The binder, an antibody Fv, covers a patch of strands and adjoining loops on a Bacillaceae acyl-CoA thioester hydrolase. All structures and binding outcomes here are computed, and none has been measured.

Target: MDVKVRVAETDMLGHVNNSSYFIYMEETRLDFLQKLGMEVHSDDYMIVLASAKCDFVRQGYYGQTLEINTIVKRIGRTSFTLVNEISDKESGDLIANGEVIIVYFDIAKQKPAELPESFKAPLQEHLDPA

Starting design: VH: QVQLQQPGTELVNPGASLKMSCKTSGYTFTGYNMHWVKQTPGQGLEWIGAIIPYNGKTSYSQKFKGKATLTTDTSSSTAYMQLSSLTSEDSAVYYCARVFLASFYYWGQGTSVTVSS VL: QIVLTQSPSSLAVSVGEKVTLSCKSSQSLLAFNGKNYFLAWYQQKSGRSPKLLLHWHSIRASGVPDRFTGSGSGTDFTLTISSVKAEDLAVYYCQQEEERPLTFGGGTKLEIK

The two are predicted to dock like this:
Amino acid sequence: MDVKVRVAETDMLGHVNNSSYFIYMEETRLDFLQKLGMEVHSDDYMIVLASAKCDFVRQGYYGQTLEINTIVKRIGRTSFTLVNEISDKESGDLIANGEVIIVYFDIAKQKPAELPESFKAPLQEHLDPA
Amino acid sequence: QVQLQQPGTELVNPGASLKMSCKTSGYTFTGYNMHWVKQTPGQGLEWIGAIIPYNGKTSYSQKFKGKATLTTDTSSSTAYMQLSSLTSEDSAVYYCARVFLASFYYWGQGTSVTVSS
Amino acid sequence: QIVLTQSPSSLAVSVGEKVTLSCKSSQSLLAFNGKNYFLAWYQQKSGRSPKLLLHWHSIRASGVPDRFTGSGSGTDFTLTISSVKAEDLAVYYCQQEEERPLTFGGGTKLEIK
């Protein structure tokens, strides 16, 4: 998924604010799940972000196009972990590395529930090969 | 499953050119950069260069400018390297490798090039 | 360009021994965040392509046994094999991604007695 950096997402020197990367990760995550045919929300369940971290290894700049690649790092019983590789599309340089933990949440019971096979199977196709 | 497939061996005459392939599968070809690495017994591993498949932009080690030319064919998900004006010093194993998180996570099996003397 | 110097060039050890391999960089590999290092370690068995062991100096690639650990900082990095197995017979290379051209160390050949 590509993201064009906007002025509002940068500081006075034109560098991307660290918090902006979490917005890019969220947009990419929703796009990734949608392309797998997975709904983020229904009457019975929702997908909840439980943890997010991002390591900023190079600076991002106003006017860059960032390319964000997503892989599945882990599939657990009630959760799965995604990795986001955030690169400058023009140079190929790594800009940031994101990691998020997503929980399958039962709305009625107000707690995590076991990932259904309809979620596991598409995620397994993108699992990081050893 | 990510795979990078290279021809196993190439025998070539001095002075000729050679275009070798790296056919990819199991991932979105245009989403990741492709790198090429030379290996010789005496000099180990040497980075040749990289290509960005979606725009064709290349970067080369200074040693390989004029020697190597990197291209892609996105319709076949294949990366190519052409070596020009071959000499015995070009006899080596050549790898294609795909980067993830700055590291060469996936490697082809290598093409062994022998330039006949 | 960044020069990586590996030592020793070769060594022989017995199964079960601890091995420490050195990689020294001509300049810092620290990312601007002050936390991550742009250094990777590869294992290459005879007749095969390199295999990623560690990235960001200390993070094991998926499926790599925990007997392989990476450490170091700044310019000085080590790969440690806590208890060598016969299958660890290989050449080990370090590689930097701080800047282009990307460069590799000269390698350390590990032999099993």
């Amino acid at each position: 998924m590509d993201v064009k950096v906007r002025v509002a997402e940068t500081d006075m020197l034109g560098h991307v604010n660290n918090s902006s990367y979490f917005i890019y990760m969220e947009e990419t995550r929703l796009d990734f799940l949608q392309k797998l045919g997975m709904e983020v929300h229904s009457d019975d369940y929702m997908i909840v972000l439980a943890s997010a971290k991002c390591d900023f290894v190079r600076q991002g700049y106003y006017g860059q196009t960032l390319e964000i690649n997503t892989i599945v790092k882990r599939i657990g019983r009630t959760s799965f972990t995604l990795v986001n590789e955030i690169s400058d599309k023009e140079s190929g340089d790594l800009i940031a590395n994101g990691e998020v933990i997503i929980v399958y949440f039962d709305i009625a019971k107000q707690k995590p529930a076991e990932l259904p096979e309809s979620f596991k199977a598409p995620l397994q196709e993108h699992l990081d090969p050893a | 499953q990510v795979q990078l497939q290279q021809p196993g061996t190439e025998l070539v005459n001095p002075g000729a050119s050679l275009k070798m392939s790296c056919k990819t599968s199991g991932y979105t070809f245009t989403g990741y950069n492709m790198h090429w690495v030379k290996q010789t017994p005496g000099q180990g591993l040497e980075w040749i260069g990289a290509i960005i498949p979606y725009n064709g932009k290349t970067s080369y080690s200074q040693k390989f400018k004029g020697k190597a030319t990197l291209t892609t064919d996105t319709s076949s998900s294949t990366a190519y390297m052409q070596l020009s004006s071959l000499t015995s010093e070009d006899s080596a194993v050549y790898y294609c490798a795909r980067v993830f998180l700055a590291s060469f996570y996936y490697w082809g099996q290598g093409t062994s090039v022998t330039v006949s003397s | 360009q960044i020069v990586l110097t590996q030592s020793p060039s070769s060594l022989a050890v017995s199964v079960g021994e601890k091995v420490t391999l050195s990689c020294k960089s001509s300049q810092s590999l620290l990312a601007f965040n002050g936390k991550n290092y742009f250094l990777a370690w590869y294992q290459q068995k005879s007749g095969r392509s390199p295999k990623l062991l560690l990235h960001w100096h200390s993070i094991r690639a998926s499926g790599v046994p925990d007997r392989f650990t990476g450490s170091g900082s700044g310019t000085d990095f080590t790969l440690t094999i806590s208890s060598v197995k016969a299958e660890d017979l290989a050449v080990y290379y370090c590689q930097q991604e701080e800047e282009r051209p990307l460069t590799f160390g000269g390698g350390t050949k590990l032999e099993i007695k």

Residues are numbered sequentially along each chain, not by an antibody scheme. Each step is compared with the baseline, the best design so far.

## Step 1

Problem: Heavy-chain N55 grazes target K89 and E90, and light-chain F38 rests against target V57 and R58. What do N55M and F38S do together?

Solution: Predicted affinity is essentially unchanged, so the baseline stays. M55 meets E90, S38 has no steady contact, and light-chain E97 gains a salt bridge to target R58. These gains may offset the lost ring.

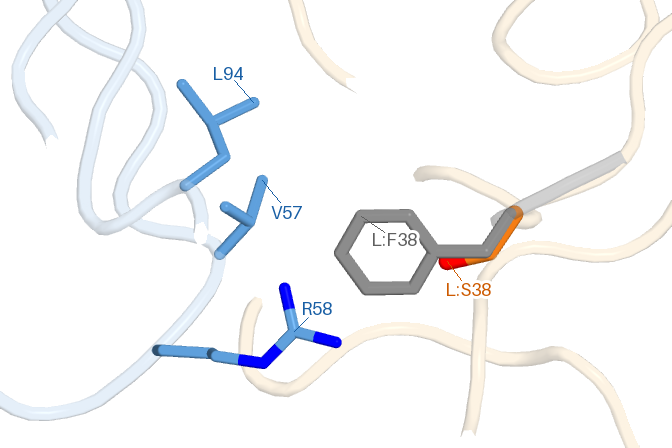
Light-chain F38S near V57, R58 and L94, with the old side chain gray, the new one orange and target residues blue. Each close-up shows one of several predicted models, with close polar atoms joined by dashes; the description keeps to bonds found in a majority of the models.

## Step 2

Problem: Heavy-chain T30 only brushes target E67. How does T30R fare?

Solution: It is predicted to weaken binding and is dropped. The model cannot place this variant reliably, so contacts offer no explanation.

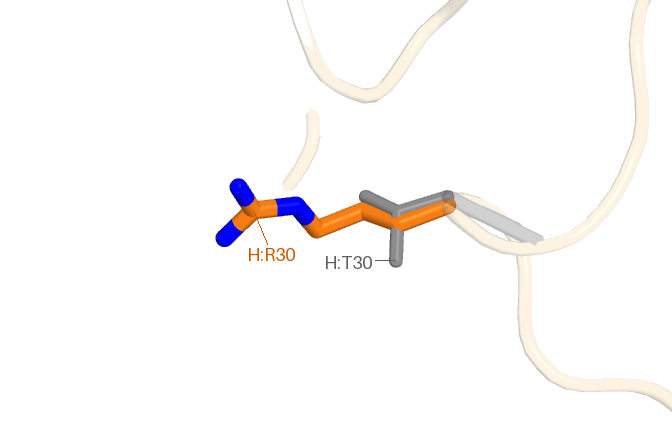
Heavy-chain T30R, with no target residue close enough to draw.

## Step 3

Problem: Heavy-chain Y105, in CDR-H3, has no steady target contact. What follows from Y105R?

Solution: Predicted affinity rises, and R105 enters the baseline. It hydrogen-bonds to the backbone of target A130, suggesting that a flexible donor suits the target's acidic tail.

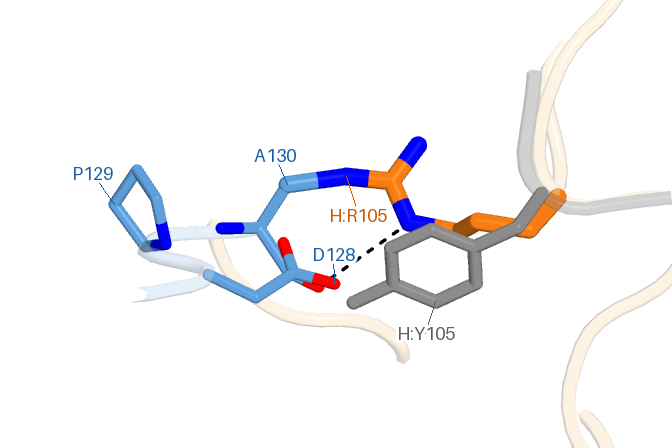
Heavy-chain Y105R beside target D128, P129 and A130.

## Step 4

Problem: Heavy-chain Y106 hydrogen-bonds to target D128, and light-chain F38 contacts V57 and R58. What is the effect of Y106H with F38G?

Solution: The modelled interface deteriorates, and neither is kept. H106 merely grazes P129, G38 has no steady contact, and light-chain A31 and N36 leave V57. New bonds to the target backbone at E90 and G92 apparently fail to compensate. Either substitution could be responsible.

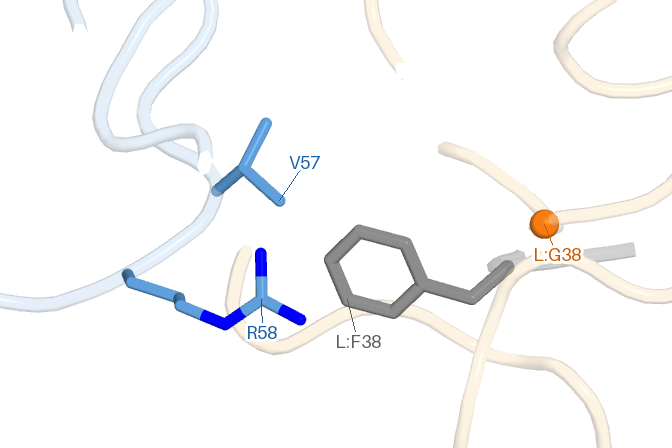
Light-chain F38G with target V57 and R58.

## Step 5

Problem: Heavy-chain G31 hydrogen-bonds through its backbone to target N69. Does G31S matter?

Solution: It is predicted to improve binding and joins the baseline. The backbone bond persists, while neighboring Y32 gains contact and a hydrogen bond with target E85. Serine, less flexible than glycine, may steady CDR-H1.

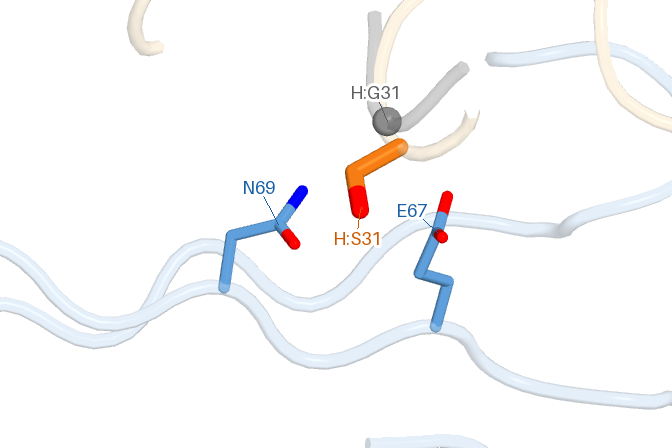
Heavy-chain G31S near target E67 and N69.

## Step 6

Problem: Heavy-chain Y54 leans on target K89, and the backbone of light-chain E98 bonds to target R58. What happens with Y54S and E98L?

Solution: The predicted effect is positive, and both carry forward. L98 keeps the backbone bond, but S54 hardly reaches K89, heavy-chain Y32 loses E85, and heavy-chain N33 loses its bond to target S91. The contacts do not explain the gain.

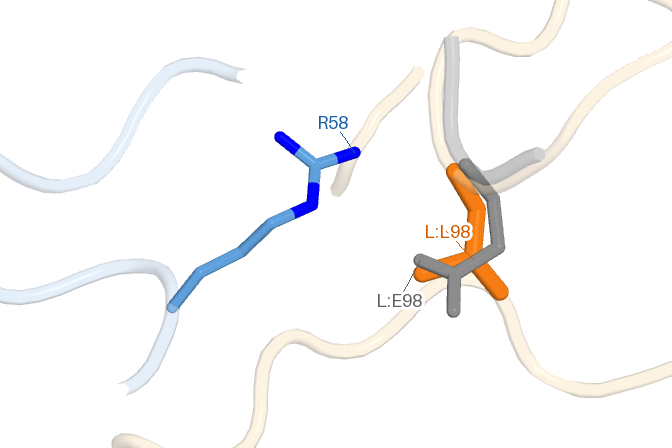
Light-chain E98L beside target R58.

## Step 7

Problem: Light-chain F38 touches target V57 and R58, and light-chain L98 holds the backbone bond to R58. How do F38P and L98F perform?

Solution: Predicted affinity falls sharply, and the baseline stands. No reliable binding arrangement emerges. Proline might distort the end of CDR-L1, or phenylalanine might crowd CDR-L3, but the pair cannot be separated.

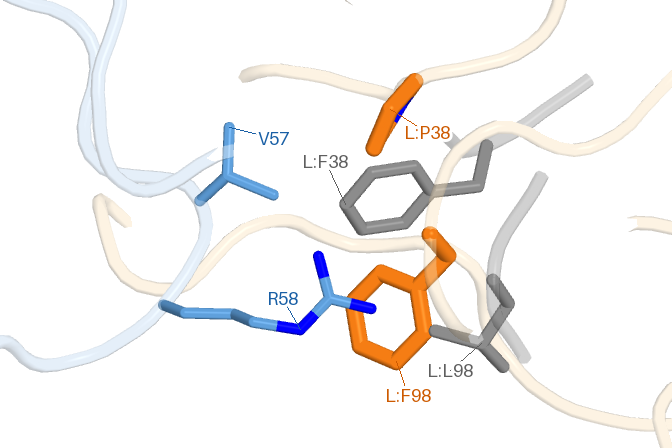
Light-chain F38P and L98F with target V57 and R58.

## Step 8

Problem: Heavy-chain L101 in CDR-H3 contacts target E85, L94 and N97, and its backbone bonds to E85. What does L101P do?

Solution: It is predicted to impair binding severely and is discarded. P101 lies against A130 instead, with all its former contacts gone. Proline lacks both a backbone NH and leucine's reach, which probably costs this anchor.

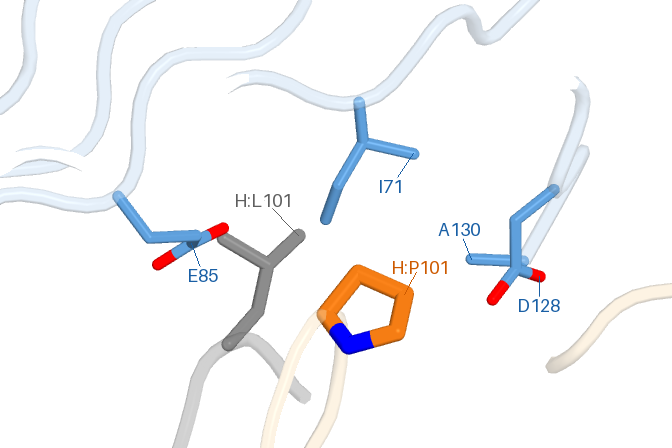
Heavy-chain L101P, with the old binder laid onto the new pose, and target I71, E85, D128 and A130.

## Step 9

Problem: Heavy-chain Y32 sits against target N69. What about Y32Q?

Solution: The predicted effect is neutral, so Y32 stays. Q32 only skims I71, while heavy-chain I52, S54 and L101 gain contacts with target G92, E67 and V83, respectively. The ring seems dispensable.

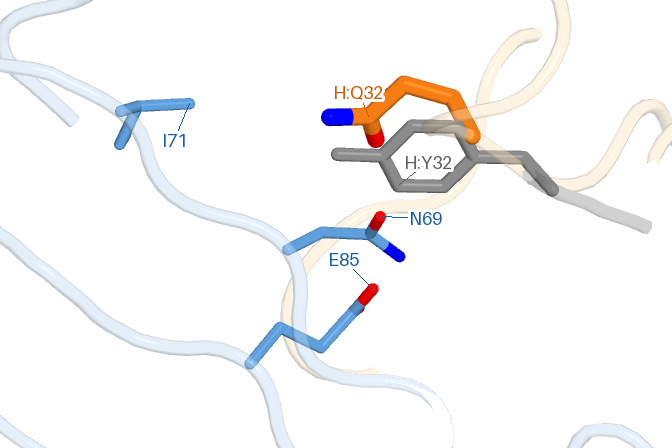
Heavy-chain Y32Q among target N69, I71 and E85.

## Step 10

Problem: Light-chain F38 still spans target V57 and R58. What results from F38I alone?

Solution: The modelled interface deteriorates greatly, and F38 is retained. I38 reaches only V57. Despite some new contacts nearby, light-chain F32 stops packing against F56 and V57, and N36 leaves V57. Since serine was tolerated in the step 1 pair, ring loss may not be the whole cause; branched isoleucine may disturb CDR-L1.

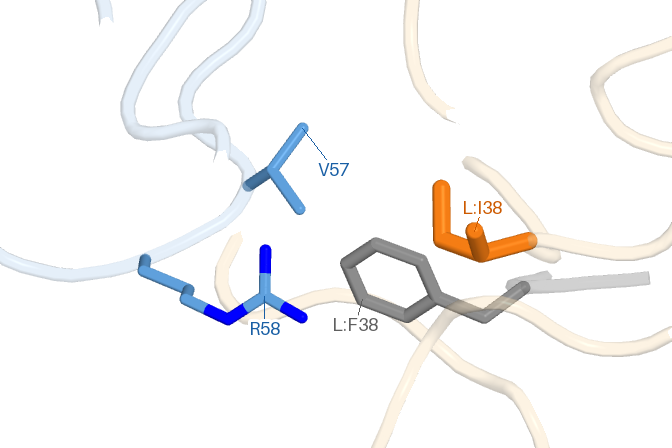
Light-chain F38I against target V57 and R58.

## Step 11

Problem: Heavy-chain V99 has no steady contact, and heavy-chain R105 now just grazes target D128 and P129. Light-chain S62 touches A130 and bonds to the backbones of P129 and A130. What do V99I, R105H and S62T do?

Solution: Together they are predicted to strengthen binding and form the new baseline. I99 still lacks steady contact, H105 rests on A130, and T62 lies against P129, keeping that bond. Heavy-chain I52 and S54 gain target G92 and E67, and light-chain E97 pairs with R58. A closer fit to the tail may help, though no single substitution can be credited.

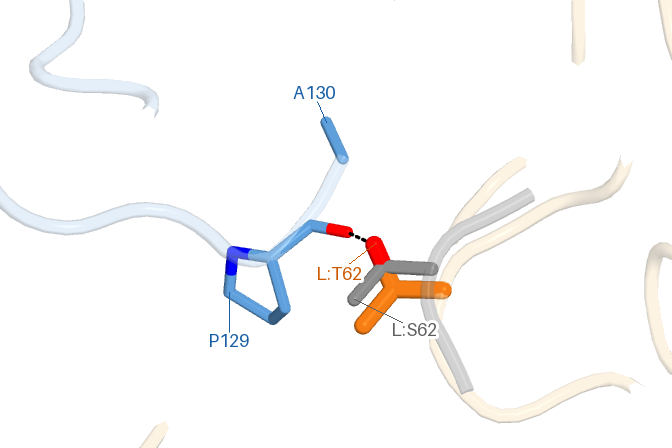
Light-chain S62T beside target P129 and A130.

## Step 12

Problem: Heavy-chain I52, in CDR-H2, lies against target G92. How does I52V compare?

Solution: Predicted affinity falls, so I52 remains. V52 only brushes K89 and E90. Heavy-chain S54 and N55 lose their bonds to target E67 and K89, and light-chain R100 loses its salt bridge to D93. Isoleucine's extra carbon probably helps seat this target loop.

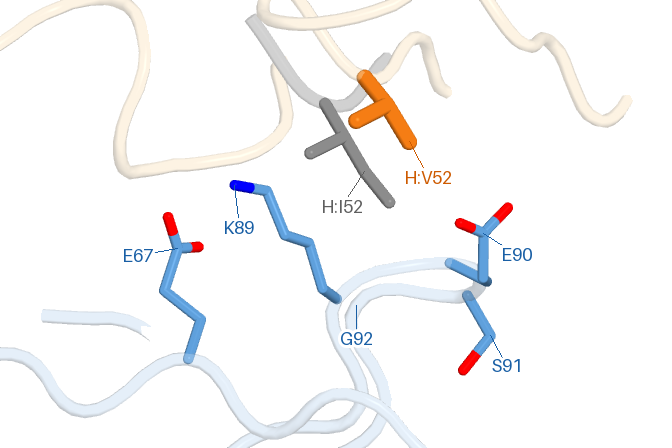
Heavy-chain I52V near target E67 and K89 through G92.

## Step 13

Problem: Light-chain F32 covers target F56 through Q59. What is the result of F32I?

Solution: The modelled interface is about as good, leaving the baseline in place. I32 loses F56 but keeps V57, R58 and Q59, so aliphatic bulk appears sufficient.

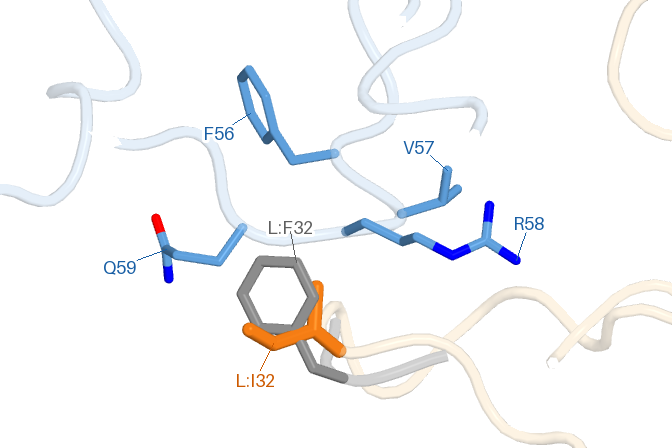
Light-chain F32I along target F56 through Q59.

## Step 14

Problem: Heavy-chain N33 grazes target E67 and G92, light-chain A31 touches V57, and light-chain F32 covers F56 through Q59. What comes of N33T, A31M and F32W?

Solution: The predicted effect is negative, and all are dropped. M31 and W32 preserve their contacts, W32 adds a backbone bond to V57, and T33 skims only G92. However, heavy-chain I52, S54 and N55 lose target G92, E67 and K89. Light-chain gains may come at CDR-H2's expense, though the responsible substitution is unclear.

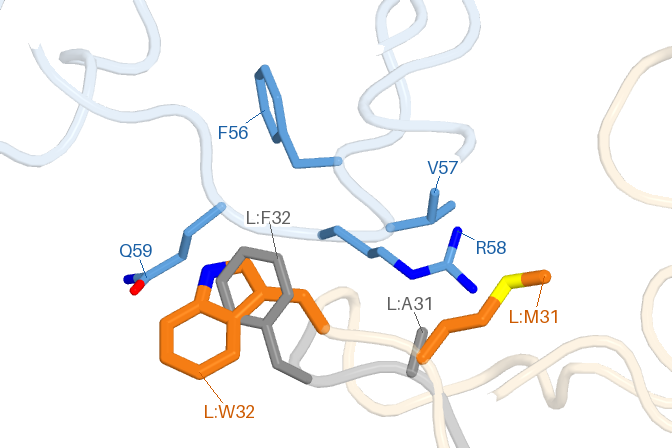
Light-chain F32W and A31M along target F56 through Q59.

## What the target wants

The best design comes from step 11 and is predicted to bind far better than the start. It carries heavy-chain G31S, Y54S, V99I and Y105H, plus light-chain S62T and E98L.

Final design: VH: QVQLQQPGTELVNPGASLKMSCKTSGYTFTSYNMHWVKQTPGQGLEWIGAIIPSNGKTSYSQKFKGKATLTTDTSSSTAYMQLSSLTSEDSAVYYCARIFLASFHYWGQGTSVTVSS VL: QIVLTQSPSSLAVSVGEKVTLSCKSSQSLLAFNGKNYFLAWYQQKSGRSPKLLLHWHSIRATGVPDRFTGSGSGTDFTLTISSVKAEDLAVYYCQQELERPLTFGGGTKLEIK

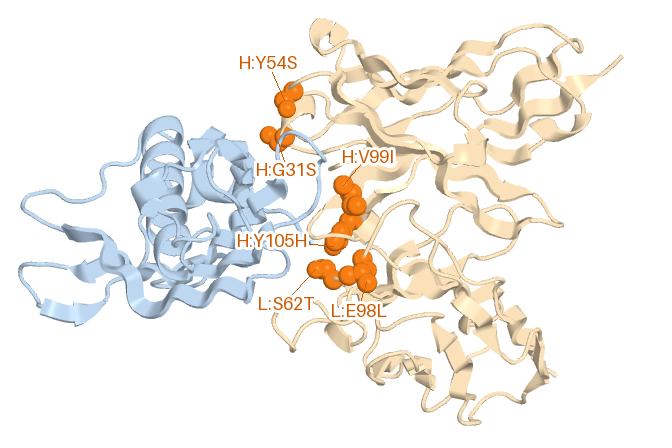
The final complex, target pale blue and binder pale orange, with side chains that differ from the start as orange spheres.

The predictions favor hydrophobic CDR-H3 side chains on the target's strands: heavy-chain F100 on I71, V83 and E85, and L101 on E85, L94 and N97, with its backbone bond intact. Target F56 through Q59 suits phenylalanine at light-chain 38 and phenylalanine or isoleucine at light-chain 32. Heavy-chain 52 favors isoleucine against G92, and heavy-chain 31 serine near N69. The target's tail accepts polar partners, heavy-chain H105 and light-chain T62.

Complementary charges accompany the packing, though they were not varied: light-chain K35, E97 and R100 meet target D55, R58 and D93, and heavy-chain K57 and R98 meet E90 and D128.

The predictions disfavor heavy-chain L101P and light-chain F38I most clearly, followed by heavy-chain T30R and I52V. Proline or glycine at light-chain 38 is also suspect, although each was tried only in combination.